A minibinder against a Streptomyces MarR family regulator

The binder covers a largely helical surface of a MarR family transcriptional regulator from Streptomyces. Leucines, alanines, prolines and a phenylalanine make this patch mostly nonpolar, while an aspartate and an arginine offer partners for charged side chains. All structures and outcomes here come from a structure prediction model, and real binding may differ.

Target sequence: MAVRPAVSLGDFSTLFALAGRSTRLRSERLLNDFGLHVGQQFFMRCLWEQDGSTVGDLARRVKVEAPTATQAVKRMEAAGMVRRTPDEQDARRSRVWLTPLGRRTWPLVTAALAELERDLLAPFTQPEREQFMSLLLRLYETSLPADGPGADGTGTGPDATGGSRAD

Starting sequence of the 72-residue binder: SITYEDARKVVGLMVKNLDRISAKTFLAVAKELTDEMKDNPDGRKKLAGLAEKAKEKNIDVYEEFTGYMKSN

Backbone model:
Amino acid sequence: MAVRPAVSLGDFSTLFALAGRSTRLRSERLLNDFGLHVGQQFFMRCLWEQDGSTVGDLARRVKVEAPTATQAVKRMEAAGMVRRTPDEQDARRSRVWLTPLGRRTWPLVTAALAELERDLLAPFTQPEREQFMSLLLRLYETSLPADGPGADGTGTGPDATGGSRAD
Amino acid sequence: SITYEDARKVVGLMVKNLDRISAKTFLAVAKELTDEMKDNPDGRKKLAGLAEKAKEKNIDVYEEFTGYMKSN
């Protein structure tokens, strides 16, 4: 029988931080073994689903700021996973494409990530997994600022406006 | 089309991460690599080595992959 951490049910913030940090570290090590950095998997997935997206479209789909998306694309391009071309209709925009290397690597990455998820969730029954996902989604929606994701931190602390509610 | 050098990188990634890759994903990618590497004598050798690594983990994957290589 495994020894449980010495935290109580009233220690939500501590448990959430420990679980979040622990799982993120495992994902990061896995991704590094494929030449990716944590965060890049979301861009790769978007391109897998719809290749040739502009950098702006990728930023919106991944829900990050445009400079963040630009830097991620630059890093993935340097690793040989994507390439950029000027948009034929507007040369001020770049379209991003999976390279053949990226196309062959991504299924390997998704298989590895799926196995990690199975390992992490193995102690749970199927109903527990479904409830966990539902509760986690509700937590995410409650944690959003009143103006949605991406609002700056000035004057928008979680408690400043009486909290966020999902519709 | 993938370059031969990049195809070799993918073989290396598959060997390095073999225990994290499902049989389904392994076969899908391995079959694509066969089509891309079959005309290179070193490529055929690399593919044979990949098949031997698969055999150590899953004989059914080995048999399906080697069957594909013989047909192509």

On the binder's first helix, L13 and N17 rest against target F34, while K16 and R20 form salt bridges with target D33. Binder M14, I21, T25 and V29 gather around target L108, and E32 and E36 of the second helix pair with target R104. Each trial is compared with the parent, the best design up to that point.

The first trial, L13->F, underperforms in silico. The binder's leucine lies against target F34 and T105, and with phenylalanine there the model cannot place the binder reliably. A ring is chemically plausible beside these residues, so the contacts alone do not explain the result.

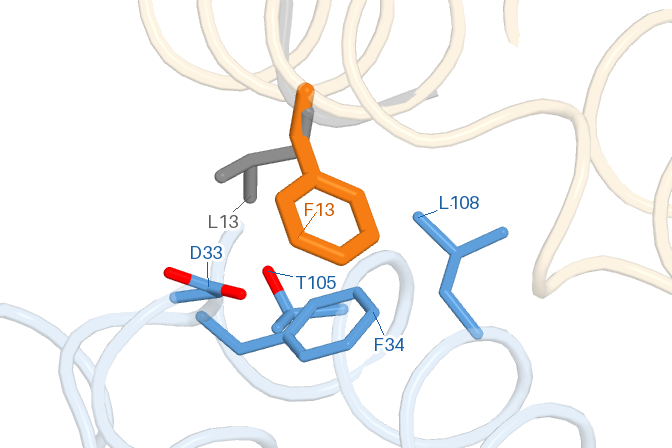
L13->F laid onto the parent's pose near target F34 and T105, with the old side chain gray, the new one orange and target residues blue. Each close-up shows one of several predicted models, with close polar atoms joined by dashes; some don't hold up in repeat predictions, and the text doesn't count them.

S1->L, at the binder's N-terminus, comes out behind in the prediction. The serine only grazes target P100, and the leucine variant has no dependable binding geometry. Why so peripheral a position matters is unclear.

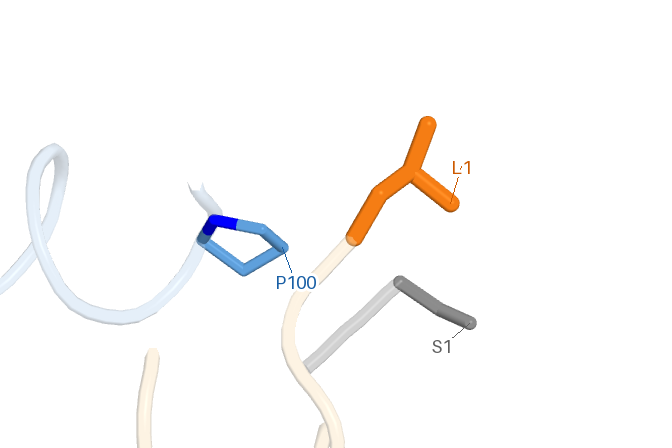
S1->L superimposed on the parent's pose, beside target P100.

Together, V10->S and R20->K are predicted to destabilize the complex. Binder V10 leans on target R104, while R20 bridges to target D33 and touches A112. Serine offers less nonpolar surface and lysine a shorter reach, but the variant's placement is uncertain and either could be responsible.

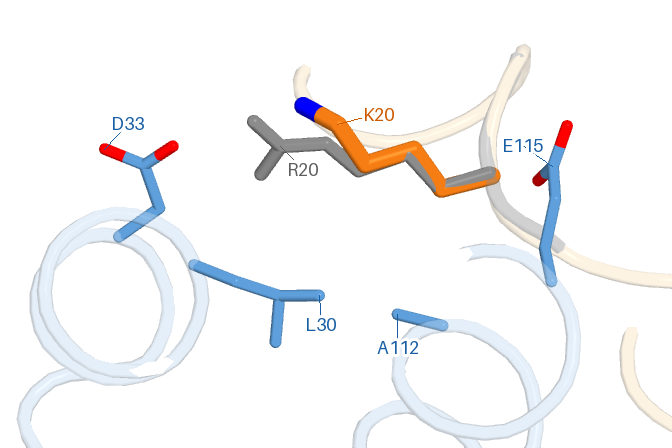
R20->K laid onto the parent's pose, near target D33 and A112.

A trial of V10->A with S22->T underperforms in silico. Alanine trims the side chain that meets target R104, and threonine adds a branch to a binder loop that just brushes target A111. No clear binding mode emerges, and the two effects cannot be separated.

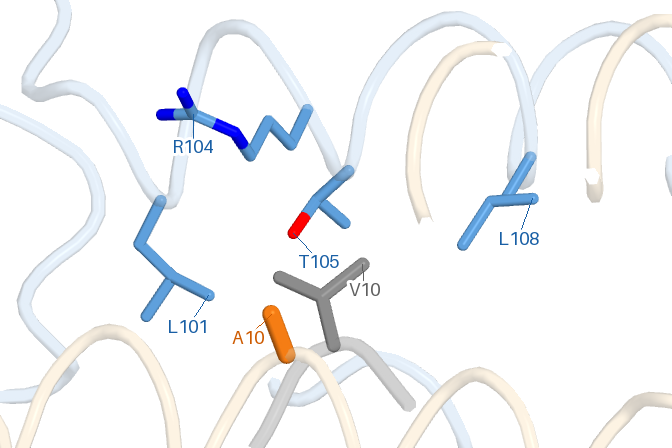
V10->A among target L101, R104, T105 and L108.

The pair D6->Y and M14->Y comes out behind in the prediction. In the parent, these first-helix residues contact target L101 and L108, respectively. Rigid rings may be hard to accommodate there, although the variant is too poorly positioned to confirm this.

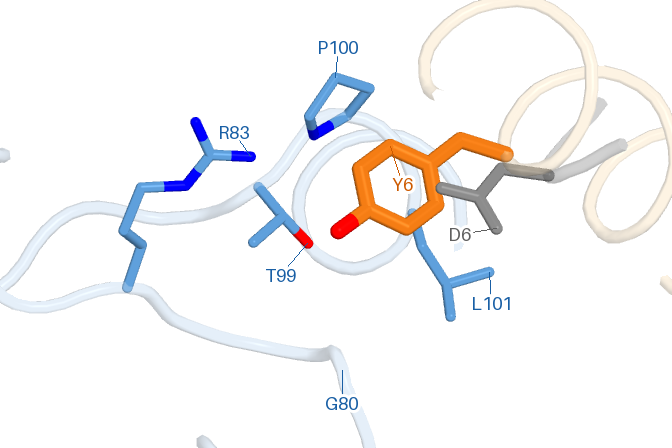
D6->Y near target T99, P100 and L101.

Combining V10->I with E32->S is predicted to destabilize the complex. Both original residues touch target R104, and the glutamate also pairs with its charge. The substitutions add bulk and remove a charge around the same arginine, and the model no longer settles on an interface.

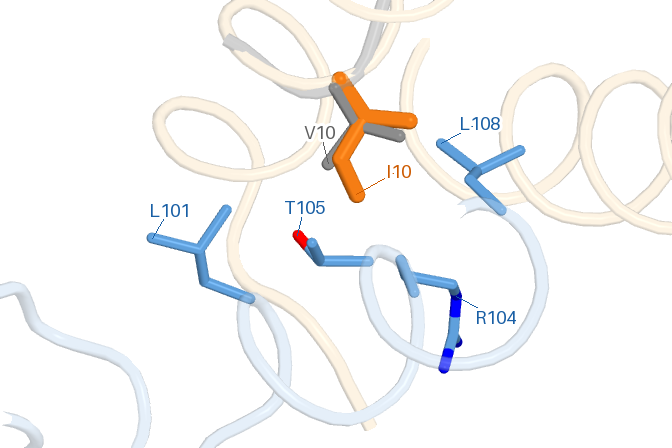
V10->I superimposed on the parent's pose, near target L101, R104 and L108.

With R20->K and V29->L, the design underperforms in silico. One substitution alters a salt-bridge partner of target D33, and the other enlarges a second-helix residue lying on target L108. Poorer charge pairing or crowding could explain the unresolved docking. The starting design remains the parent.

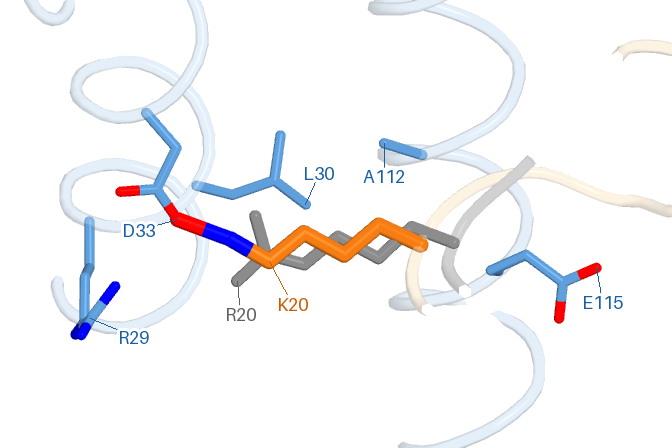
R20->K near target L30, D33, A112 and E115.

E36->D is predicted to stabilize the complex greatly, and the variant becomes the parent. Both acids form a salt bridge from the binder's second helix to target R104. Aspartate is one methylene shorter and may hold that bridge in a better geometry in this background, but the unchanged contact does not account for the size of the gain.

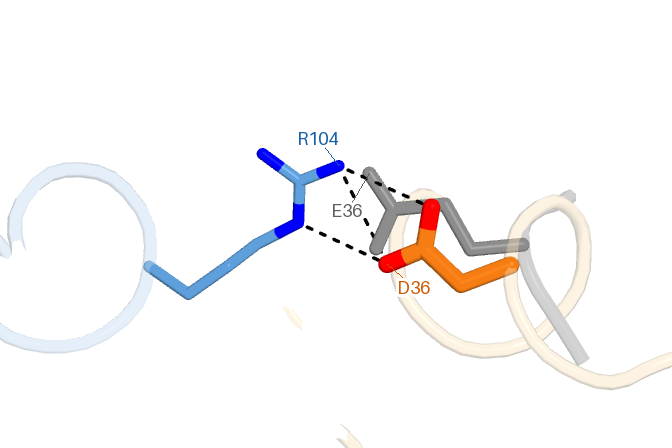
E36->D beside target R104.

L13->F, now made alongside D36, outperforms the parent in silico and is kept. In this parent the leucine contacts only target F34, whereas phenylalanine reaches F34, M81 and T105. Binder R20 also picks up a contact with target L30. The ring appears to cover this largely nonpolar patch more fully. Since the same substitution loses ground in the starting design, its benefit seems to depend on how the rest of the binder sits.

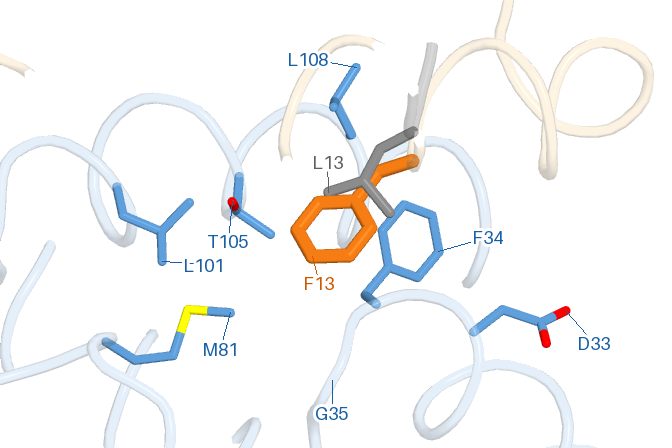
L13->F among target F34, M81 and T105.

The substitution D36->L comes out far behind in the prediction. Leucine resembles aspartate in shape but cannot form its salt bridge with target R104, and the binder loses its well-defined position. This suggests that the charge is what suits the site.

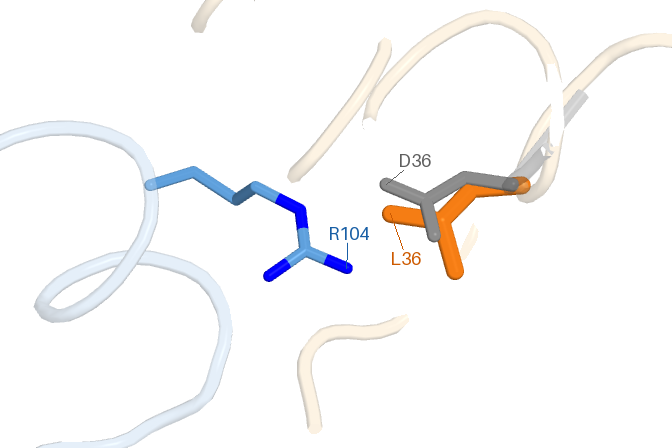
D36->L laid onto the parent's pose, beside target R104.

E32->W is predicted to destabilize the complex severely. The binder's glutamate lies along target R104 and pairs with it, while the tryptophan variant yields no trustworthy arrangement. A large indole may crowd the arginine, which also has to reach binder D36.

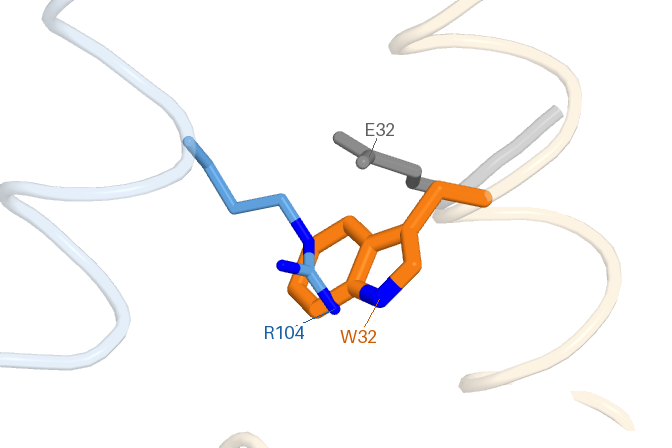
E32->W superimposed on the parent's pose, beside target R104.

Made together, S22->D and K46->L come out ahead in the prediction, and both are carried forward. Binder residue 22 skims target A111 before and after, and residue 46, on the third helix, has no lasting contact with the target in either form. Elsewhere, binder L33 now meets target R104. The benefit may be indirect, through the binder's own fold, and neither substitution can be credited alone.

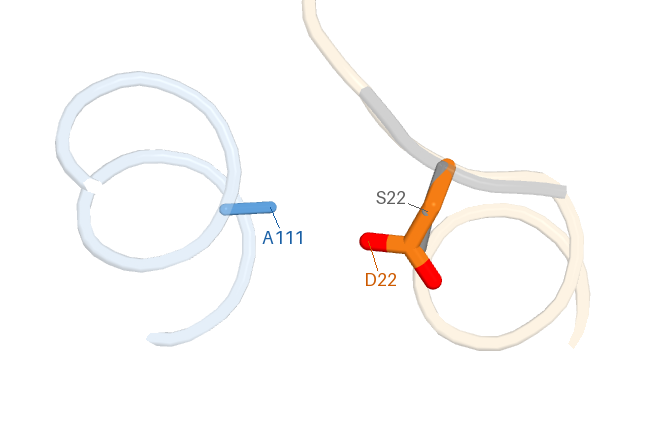
S22->D beside target A111.

The trial of R20->F with D36->Y underperforms in silico by a wide margin. It removes salt bridges to both target D33 and target R104, and the model finds no convincing fit. Uncharged rings are probably poor replacements opposite these charges, though the share of each is unknown.

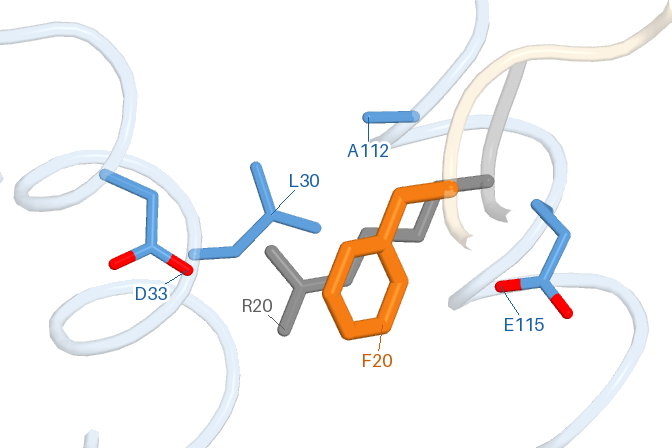
R20->F laid onto the parent's pose, near target L30, D33 and A112.

On its own, E32->S comes out about level with the parent in the prediction and is not kept. Serine still touches target R104 and replaces the salt bridge with a hydrogen bond. A charge at binder position 32 thus seems dispensable here, which points to bulk as the trouble with tryptophan. It also casts suspicion on V10->I in the earlier pairing, although that trial has a different parent.

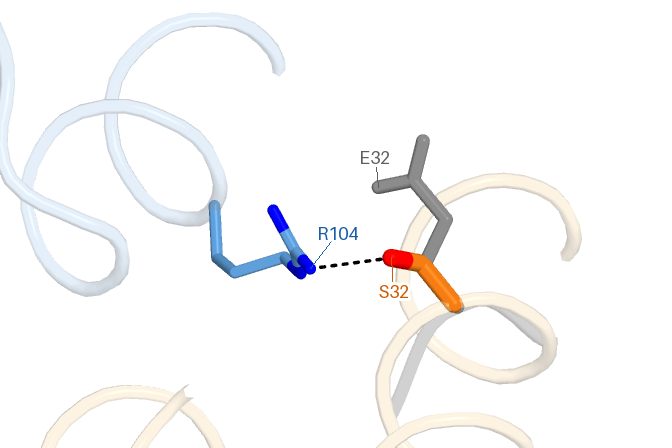
E32->S beside target R104.

The reversion D36->E makes little difference in silico, and D36 stays. Glutamate preserves the salt bridge with target R104, while binder L33 loses its contact with that arginine. The strong early preference for aspartate therefore depends on context. Perhaps the substitutions adopted since then steady the interface enough for either acid to serve.

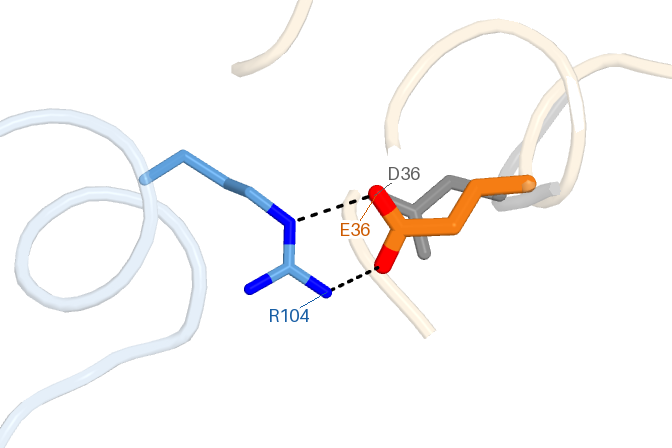
D36->E beside target R104.

D22->Q underperforms the parent in silico. The binder's aspartate makes glancing contact with target A111, and glutamine maintains none. So small a contact hardly explains the loss. One possibility is that a short side chain better supports the loop leading into the second helix.

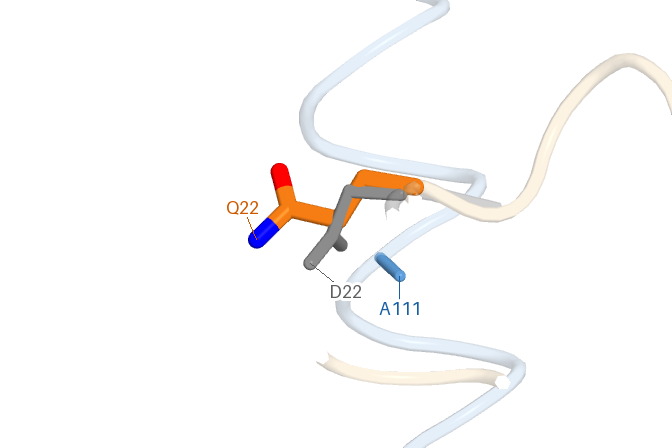
D22->Q near target A111.

S1->A with N17->H leaves the predicted stability essentially unchanged, and neither is adopted. Binder residue 1 remains at the fringe of target P100. Histidine keeps the contact with target F34 and also touches and hydrogen-bonds to target D33. Binder F13 gains a contact with D33 too, but binder R20 gives up its salt bridge there and meets target E115. These gains and losses may cancel.

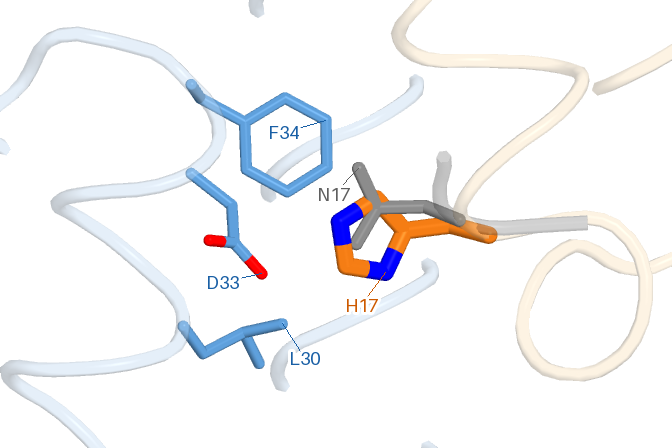
N17->H near target L30, D33 and F34.

The best design carries L13->F, S22->D, E36->D and K46->L. It comes out far ahead of the starting design in the prediction, with a confidently modelled interface.

Final sequence: SITYEDARKVVGFMVKNLDRIDAKTFLAVAKELTDDMKDNPDGRKLLAGLAEKAKEKNIDVYEEFTGYMKSN

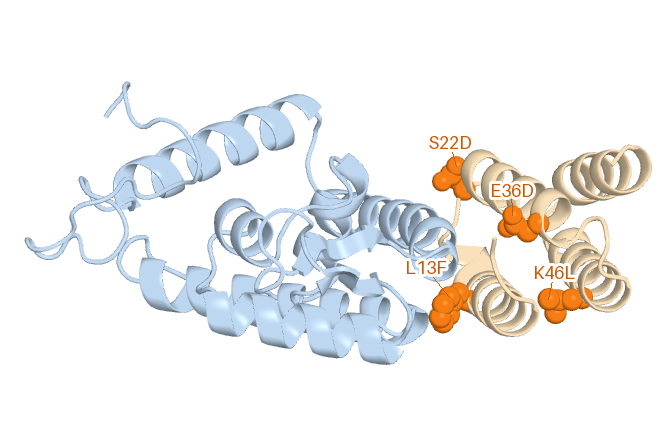
The final complex, with the target pale blue, the binder pale orange and the side chains that differ from the start as orange spheres.

Against this target, the predictions favor nonpolar packing supported by complementary charges. Binder M14, I21, T25 and V29 cover target L108, and phenylalanine at position 13 spans target F34, M81 and T105, an advantage seen once D36 is in place. Target D33 is met by basic side chains at binder positions 16 and 20. Target R104, surrounded by binder I2, V10, E32 and L33, is best served by an acid at position 36, with aspartate the safer choice, while position 32 accepts glutamate or serine. Away from the main contacts, D22 and L46 are favored as a pair.

The predictions argue against leucine at binder position 36, tryptophan at 32, glutamine at 22 and leucine at 1. The substitutions at positions 6, 10, 14, 20 and 29 also fare poorly, but only as members of pairs, so the case for keeping each of those residues is less firm.